# Reshaping a minibinder's interface with a DsrE family protein

The starting design was a 91-residue minibinder that laid its first two helices, and the loop between them, against a bacterial DsrE family protein.

Target sequence: MSKIAIILHAEPGTHDSLGRALHALLYSKELNEEGHEVKLIFDGGGTKWIEEFSKEHKMTPLYQTLKSAGIISGVCDHCVTAFGVEKDLVRKEGLPLVSEYNGHPSIAKLVSSGFQIITL

Starting binder sequence: GNGGPISAEDMEEVMFYLVLLRMLVQDYDDPEEVEKMIRMMIRFAEDPELREFLEELIEIARENPDDPAAMKREMRRRMREFRRRMRRRAQ

Modelled complex:
């Protein structure tokens, strides 16, 4: 059993970023199914994916599976504002806004807790 | 269907959908919910043959309202056949 944090930074809008978002969800799903502790975090421009998924997206079913499994552990509080995502939207999605270090999820806390970190 | 060669971009779309559909069929048991999710996905599909295939999957869900195992078995079979058909378009 390992601890894996998957941090999605790539914002929507390109073919490459679509692939990165897919792999963030797939890595999270596979690792969770194999019994690892998984934290999926939306950070930077990646916070805009919450907006995309709430508007219904072809990956929304996969996102809902992961949300229901409880592995979406954070959405960066500062970055939702910086990228124009409404905080009320994030709350309506039932996702935690995380402000551990100057408005952001704490990378140091993840490292100190023994998480291996994948960024996309 | 489209009888011409498939573009790299269209093939990428098809393969992306096949990944999503495999996960959907794995994770969802209720045929009514599966139909709903496929209808959500079809709105974003641009390739005509892909759209026709997604409609076929919707019909499979409708034909098996109380038999998730039958729905899943048939959908997996049709996904394998569709993948082979699209690979032939790429040759």
């Amino acid at each position: 059993m390992s601890k894996i944090a998957i941090i999605l930074h790539a914002e929507p809008g390109t073919h490459d970023s679509l692939g990165r978002a897919l792999h963030a969800l797939l890595y999270s799903k596979e690792l969770n199914e194999e019994g690892h502790e998984v934290k999926l975090i939306f950070d930077g421009g990646g916070t805009k994916w919450i907006e995309e998924f709430s508007k219904e997206h072809k990956m929304t079913p996969l996102y809902q599976t992961l949300k229901s499994a409880g592995i979406i552990s954070g959405v960066c509080d500062h970055c939702v504002t910086a990228f124009g995502v409404e905080k009320d939207l994030v709350r309506k999605e039932g996702l935690p806004l995380v402000s551990e270090y100057n408005g952001h999820p704490s990378i140091a806390k993840l490292v100190s807790s023994g998480f291996q970190i994948i960024t996309l | 269907g489209n009888g011409g060669p498939i573009s790299a971009e269209d093939m990428e779309e098809v393969m992306f959908y096949l990944v999503l559909l495999r996960m959907l069929v794995q994770d969802y048991d209720d045929p009514e919910e599966v139909e709903k999710m496929i209808r959500m996905m079809i709105r974003f599909a641009e390739d005509p043959e892909l759209r026709e295939f997604l409609e076929e999957l919707i019909e499979i869900a409708r034909e098996n309202p109380d038999d998730p195992a039958a729905m899943k078995r048939e959908m997996r079979r049709r996904m394998r056949e569709f993948r082979r058909r699209m690979r032939r378009r790429a040759q």

On binder helix 1, F16, V19, L20 and M23 covered a nonpolar patch formed by the target's L18, L22, L26, M59 and L62, while Q26 and D27 met its charged E33 and K29, respectively. The binder's loop residue Y28 rested on target P61, and helix 2 followed the target from E56 to P61.

Every structure and binding outcome described here was computed, not measured. Each candidate was made by mutating the baseline, the best binder so far, and was compared with it.

## The two contact helices

The first candidate, L20N/D27Q, was predicted to weaken binding severely. Binder L20 had lain against target K58 and M59, and D27 had formed a salt bridge with target K29. No reliable pose emerged. The pair removed both a nonpolar side chain and a charge, and either loss could have mattered.

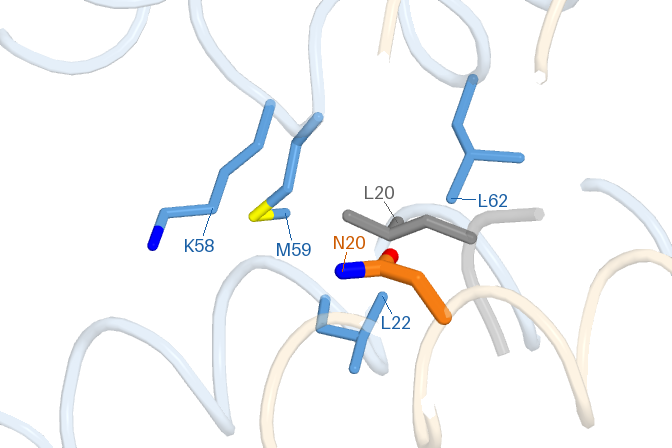
L20N is shown near target K58 and M59, with the old side chain gray, the new one orange and target residues blue. Only one of the repeated predictions is pictured each time, with dashes for its possible hydrogen bonds; the description keeps to bonds found in a majority of the models.

M37Y/F44N was predicted to strengthen binding greatly and became the baseline. Y37 sat on target P61 as methionine had, while N44 only grazed target K58, giving up phenylalanine's packing along E56 to K58. Elsewhere, binder L24 reached target P61, and binder Y28 gained hydrogen bonds to target T65. A better fit around the proline may explain the gain, though neither mutation could be credited alone.

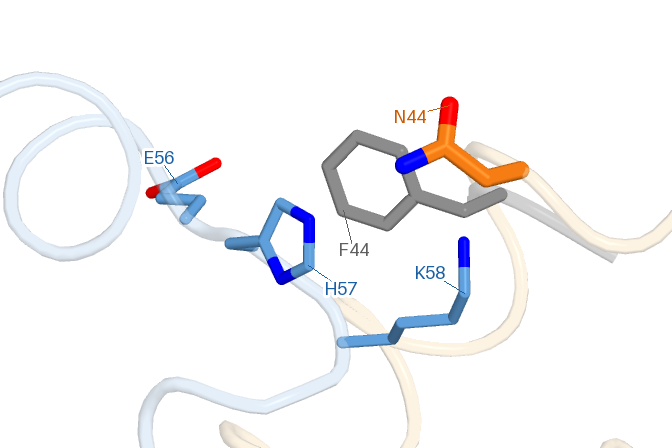
F44N is shown beside target E56, H57 and K58.

D27Q/Y37I sharply destabilized the predicted complex, leaving the binder's placement uncertain. Glutamine lacks the charge that had paired D27 with target K29, and isoleucine lacks the flat ring that Y37 had offered target P61. D27Q had now appeared in both setbacks, but never alone.

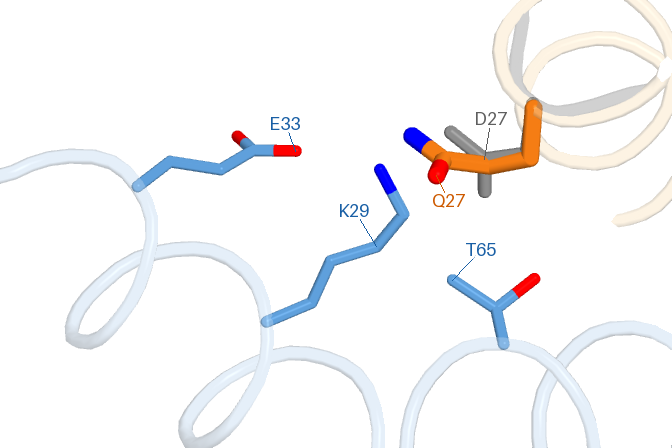
D27Q is laid onto the earlier pose near target K29, E33 and T65.

## Helix 1, from the nonpolar patch to its charged edge

For V19A/L20H, the prediction was much weaker binding. Binder V19 had covered target L26, next to L20 on target K58 and M59. Shrinking one side chain and making the other more polar plausibly spoiled this packing, although there was no dependable pose to inspect.

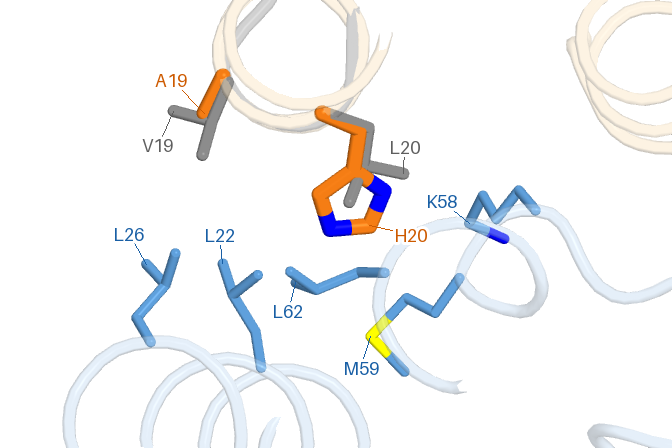
V19A/L20H is overlaid on the earlier pose beside target L26, K58 and M59.

Y17F/Q26Y was predicted to weaken binding. F17 kept the packing on target K58, but Y26 lost glutamine's hydrogen bond to target E33 and only skimmed K29 and E33. Binder N44 gained packing on target K58. The lost bond was a plausible cause, since a bulky ring may fit this charged edge less well than a flexible amide.

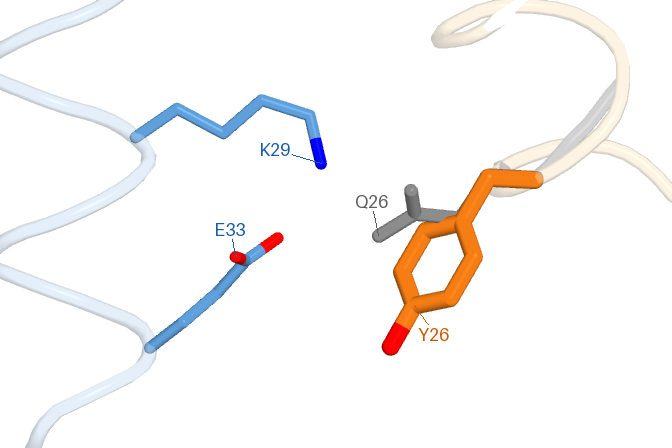
Q26Y is shown facing target K29 and E33.

The single mutation M23E was predicted to stabilize the complex and was carried forward. Methionine had touched target L26, K29 and L62. Glutamate kept the leucine contacts and formed a salt bridge with K29. This border between nonpolar and charged surface apparently suited glutamate better, though the benefit could have come from removing methionine as much as from adding charge.

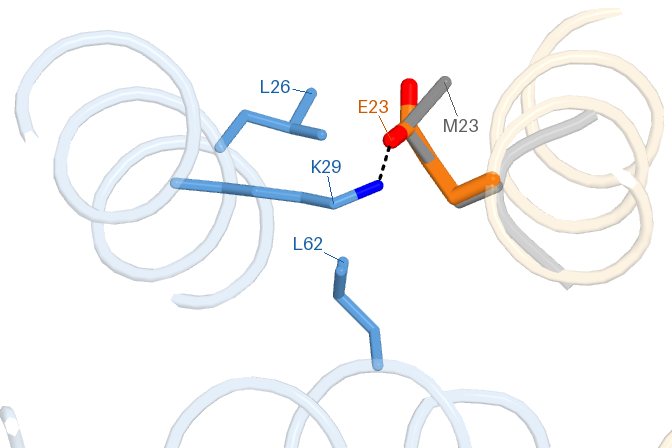
M23E is shown among target L26, K29 and L62.

## Along the target's loop

M41F/N44W left predicted binding about the same and was not kept. F41 added target P61 to methionine's contact with K58, and W44 lay along target E56, H57 and K58, which asparagine had only brushed. However, binder Y28 lost its hydrogen bonds to target T65, and binder M40 traded target T60 for H57. Gains and losses may have cancelled.

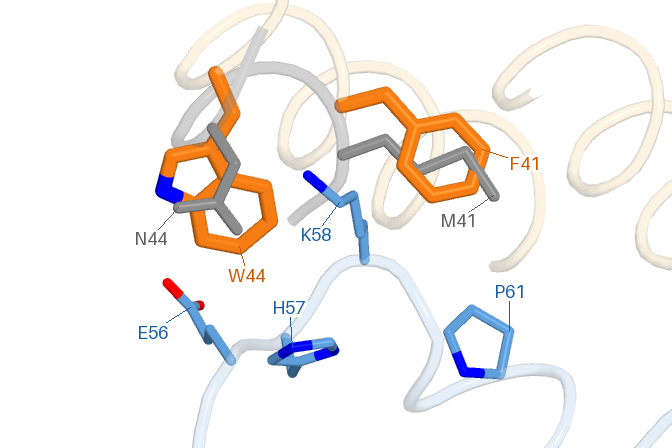
M41F/N44W is shown with target E56, H57, K58 and P61.

With Y17F/N44F, the predicted stability hardly moved, so the baseline stayed. F17 still met target K58, and F44 restored packing on target H57 and K58. Binder R43 gained a hydrogen bond to the backbone of target E56, while binder Y28 lost its bond to that of target T65. Position 44 thus seemed tolerant of quite different side chains.

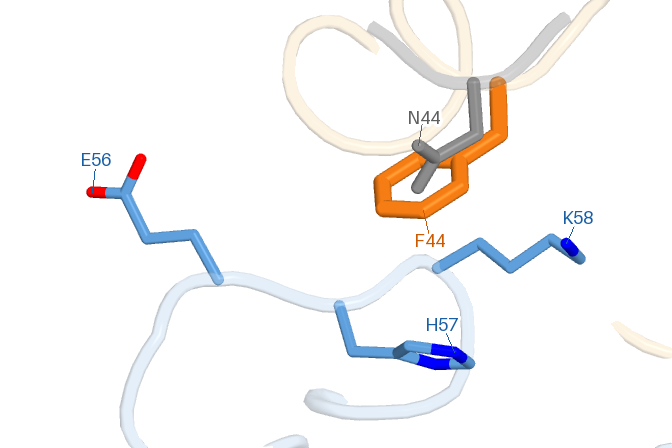
N44F is shown next to target E56, H57 and K58.

## The salt bridges and their surroundings

E23A/R43K made no appreciable difference to predicted binding and was set aside. The salt bridges from E23 to target K29 and from R43 to target E56 gave way to glancing contacts, and binder D27 lost a hydrogen bond to target T65. The contacts did not explain this tolerance, which suggested that neither bridge was essential.

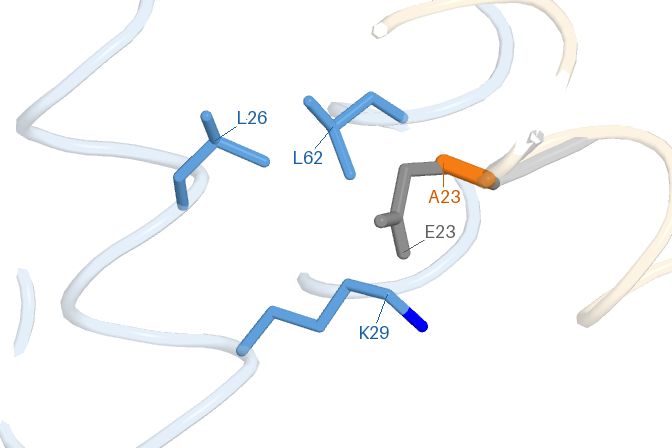
E23A is shown with target L26, K29 and L62.

Weaker binding was predicted for D27N/R43S. N27 held target K29 by a hydrogen bond instead of a salt bridge, and touched target T65 without bonding to it. S43 replaced the bridge to target E56 with a hydrogen bond to its backbone, and binder N44 gained contacts with target H57 and K58. Since the previous candidate had tolerated losing the R43 bridge, the charge at position 27 was the likelier loss to matter.

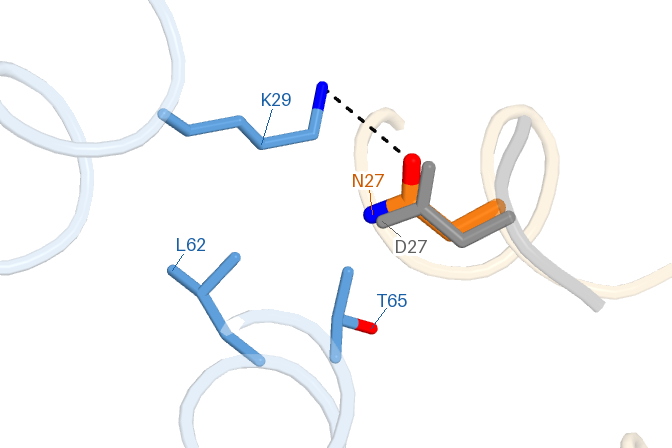
D27N is shown near target K29, L62 and T65.

E23W was predicted to destabilize the complex markedly. Tryptophan leaned on target L26 and K29 but lost the salt bridge and the L62 contact, and binder Y28 lost its bond to the backbone of target T65. Since alanine had been tolerated here alongside R43K, excess bulk was a better explanation than missing charge alone.

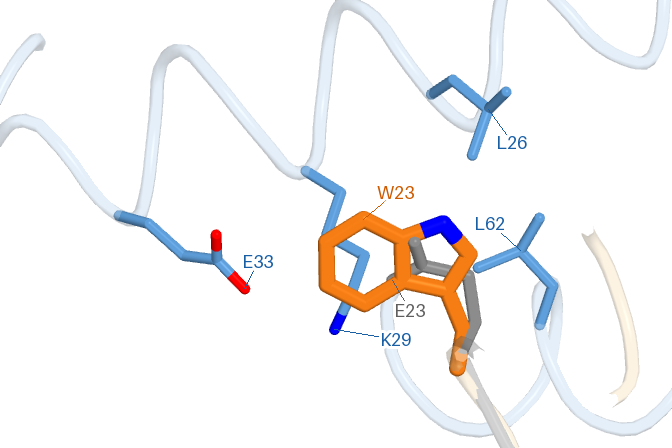
E23W is shown amid target L26, K29, E33 and L62.

## The binder's loop and flanking helices

I38L had essentially no effect on predicted binding and was not adopted. Neither side chain made a lasting contact with the target, and the swap preserved size and nonpolar character.

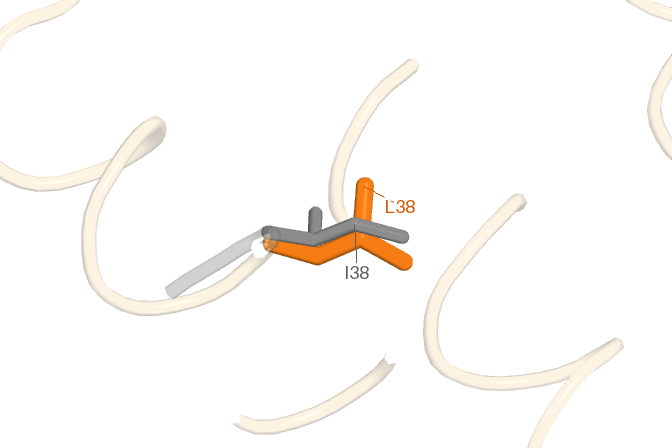
I38L is shown with no target residue close enough to draw.

A large loss of predicted stability followed Y28L/M40K. Y28 had rested on target P61 and hydrogen-bonded to P61 and T65, while M40 had lain against target E56 and T60. The candidate could not be placed with confidence. Losing tyrosine's ring and hydroxyl, introducing a charge at position 40, or both may have been responsible.

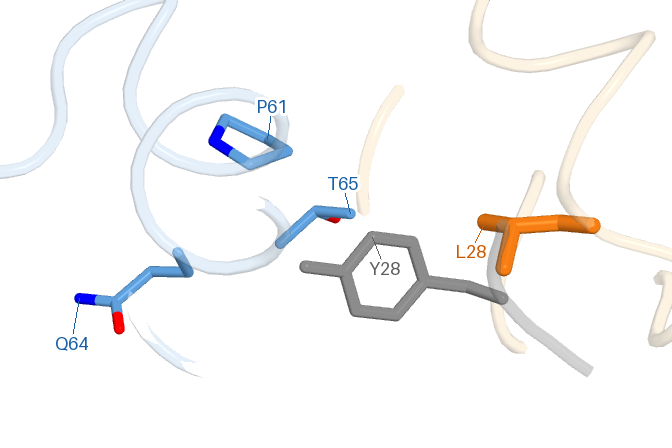
Y28L is shown beside target P61, Q64 and T65.

F16I/D27E was predicted to weaken binding. F16 had spanned target L18, L22, K58 and M59, whereas I16 reached only L22. E27 kept the salt bridge to target K29 but lost the hydrogen bond to T65. Isoleucine's shorter reach probably cost packing, though the longer acid may also have contributed.

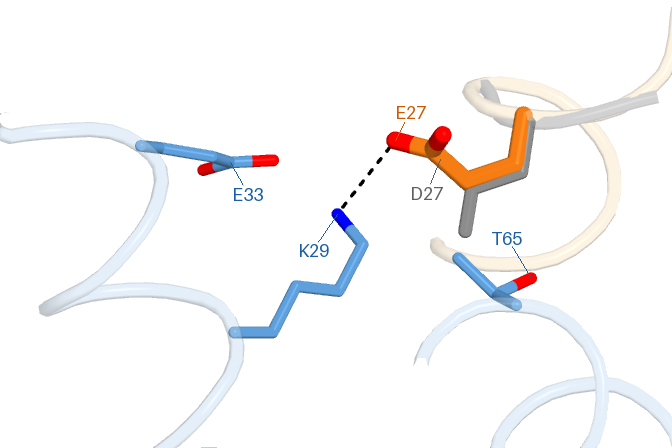
D27E is shown with target K29, E33 and T65.

On its own, L20T was predicted to weaken binding drastically, and it yielded no trustworthy pose. Threonine is shorter and more polar than the leucine that had nestled against target K58 and M59. Together with the asparagine and histidine candidates, this suggested that position 20 needed a substantial nonpolar side chain.

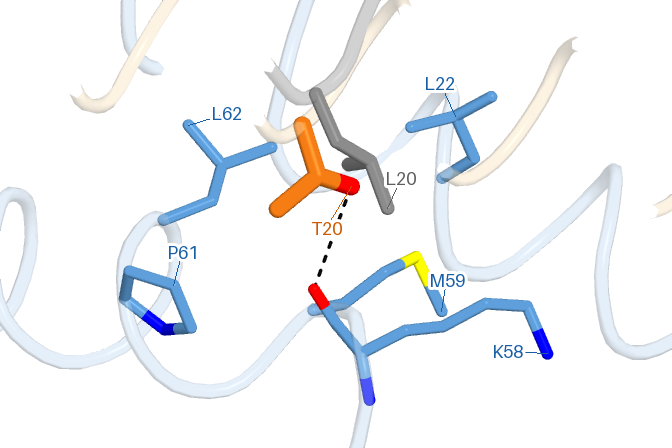
L20T is shown among target L22, K58, M59, P61 and L62.

## Around target M59, T60 and P61

L24F/M40Y strengthened predicted binding and became the baseline. F24 kept leucine's contact with target P61, and Y40 kept methionine's with target E56 and T60. Binder N44 gained packing on target K58, while binder Y28 lost its bond to the backbone of target T65. The rings may have covered the same surfaces more fully, but the contacts did not settle the cause or which mutation helped.

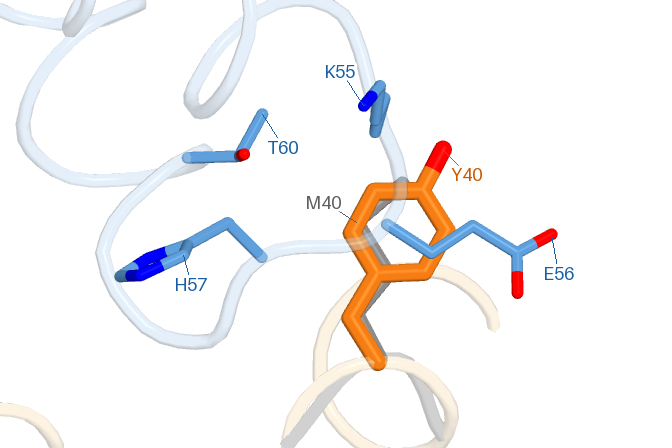
M40Y is shown against target K55, E56, H57 and T60.

F16R/Y40Q was predicted to destabilize the complex severely, and no credible pose remained. Arginine put a charge where F16 had covered target L18, L22 and M59, while glutamine removed the ring lying on target E56 and T60. Either could have undermined the packing.

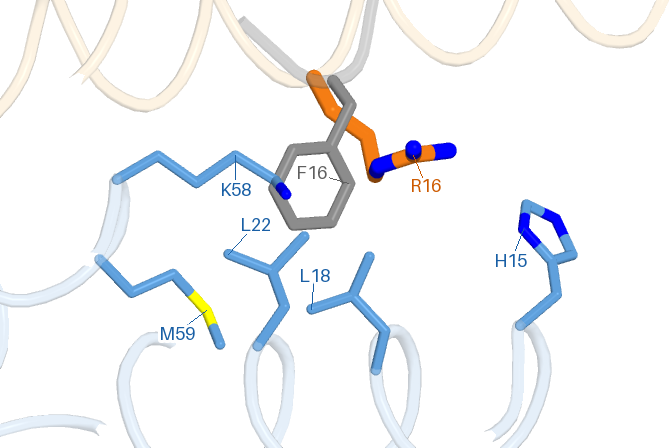
F16R is laid onto the earlier pose near target H15, L18, L22, K58 and M59.

For F16V/Y40K, predicted binding was far weaker, with no well-defined arrangement of the partners. Valine was probably too short to span phenylalanine's site, and lysine at position 40 again accompanied a large loss, but their effects could not be separated.

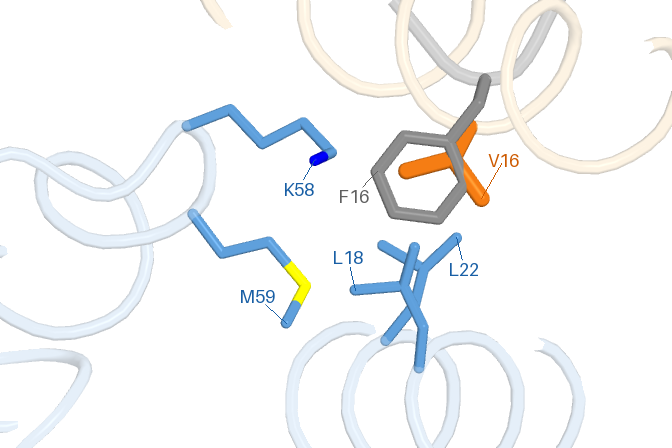
F16V is shown with target L18, L22, K58 and M59.

## The whole interface

The best design carried M23E/L24F/M37Y/M40Y/F44N. It had a confidently modelled interface and was predicted to bind much more strongly than the start.

Final binder sequence: GNGGPISAEDMEEVMFYLVLLREFVQDYDDPEEVEKYIRYMIRNAEDPELREFLEELIEIARENPDDPAAMKREMRRRMREFRRRMRRRAQ

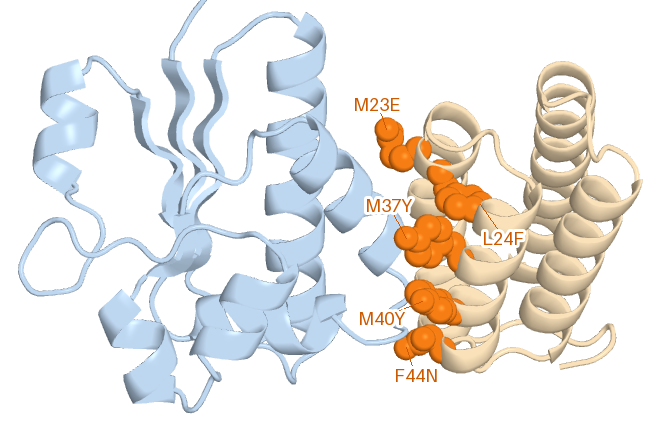
The final complex is shown with the target pale blue, the binder pale orange and side chains that differ from the start as orange spheres.

The predictions favored a nonpolar center, with binder L20 against target K58 and M59, the broad F16 ring reaching target L18 and L22, and V19 on target L22 and L26. Around it, they favored aromatic binder residues: F24, Y28 and Y37 on target P61, and Y40 on target E56 and T60. At the charged edge, they favored the binder's acidic E23 and D27 near target K29, with Q26 hydrogen-bonded to target E33. Of these preferences, only those at positions 20 and 23 rested on single mutations.

Binder positions 17, 38, 41, 43 and 44 appeared more forgiving. The changes to avoid, according to the predictions, were polar residues at 20, smaller or charged residues at 16 and tryptophan at 23. With less certainty, they also argued against neutral amides at 27, tyrosine at 26, loss of the rings at 28 and 37, and lysine or glutamine at 40.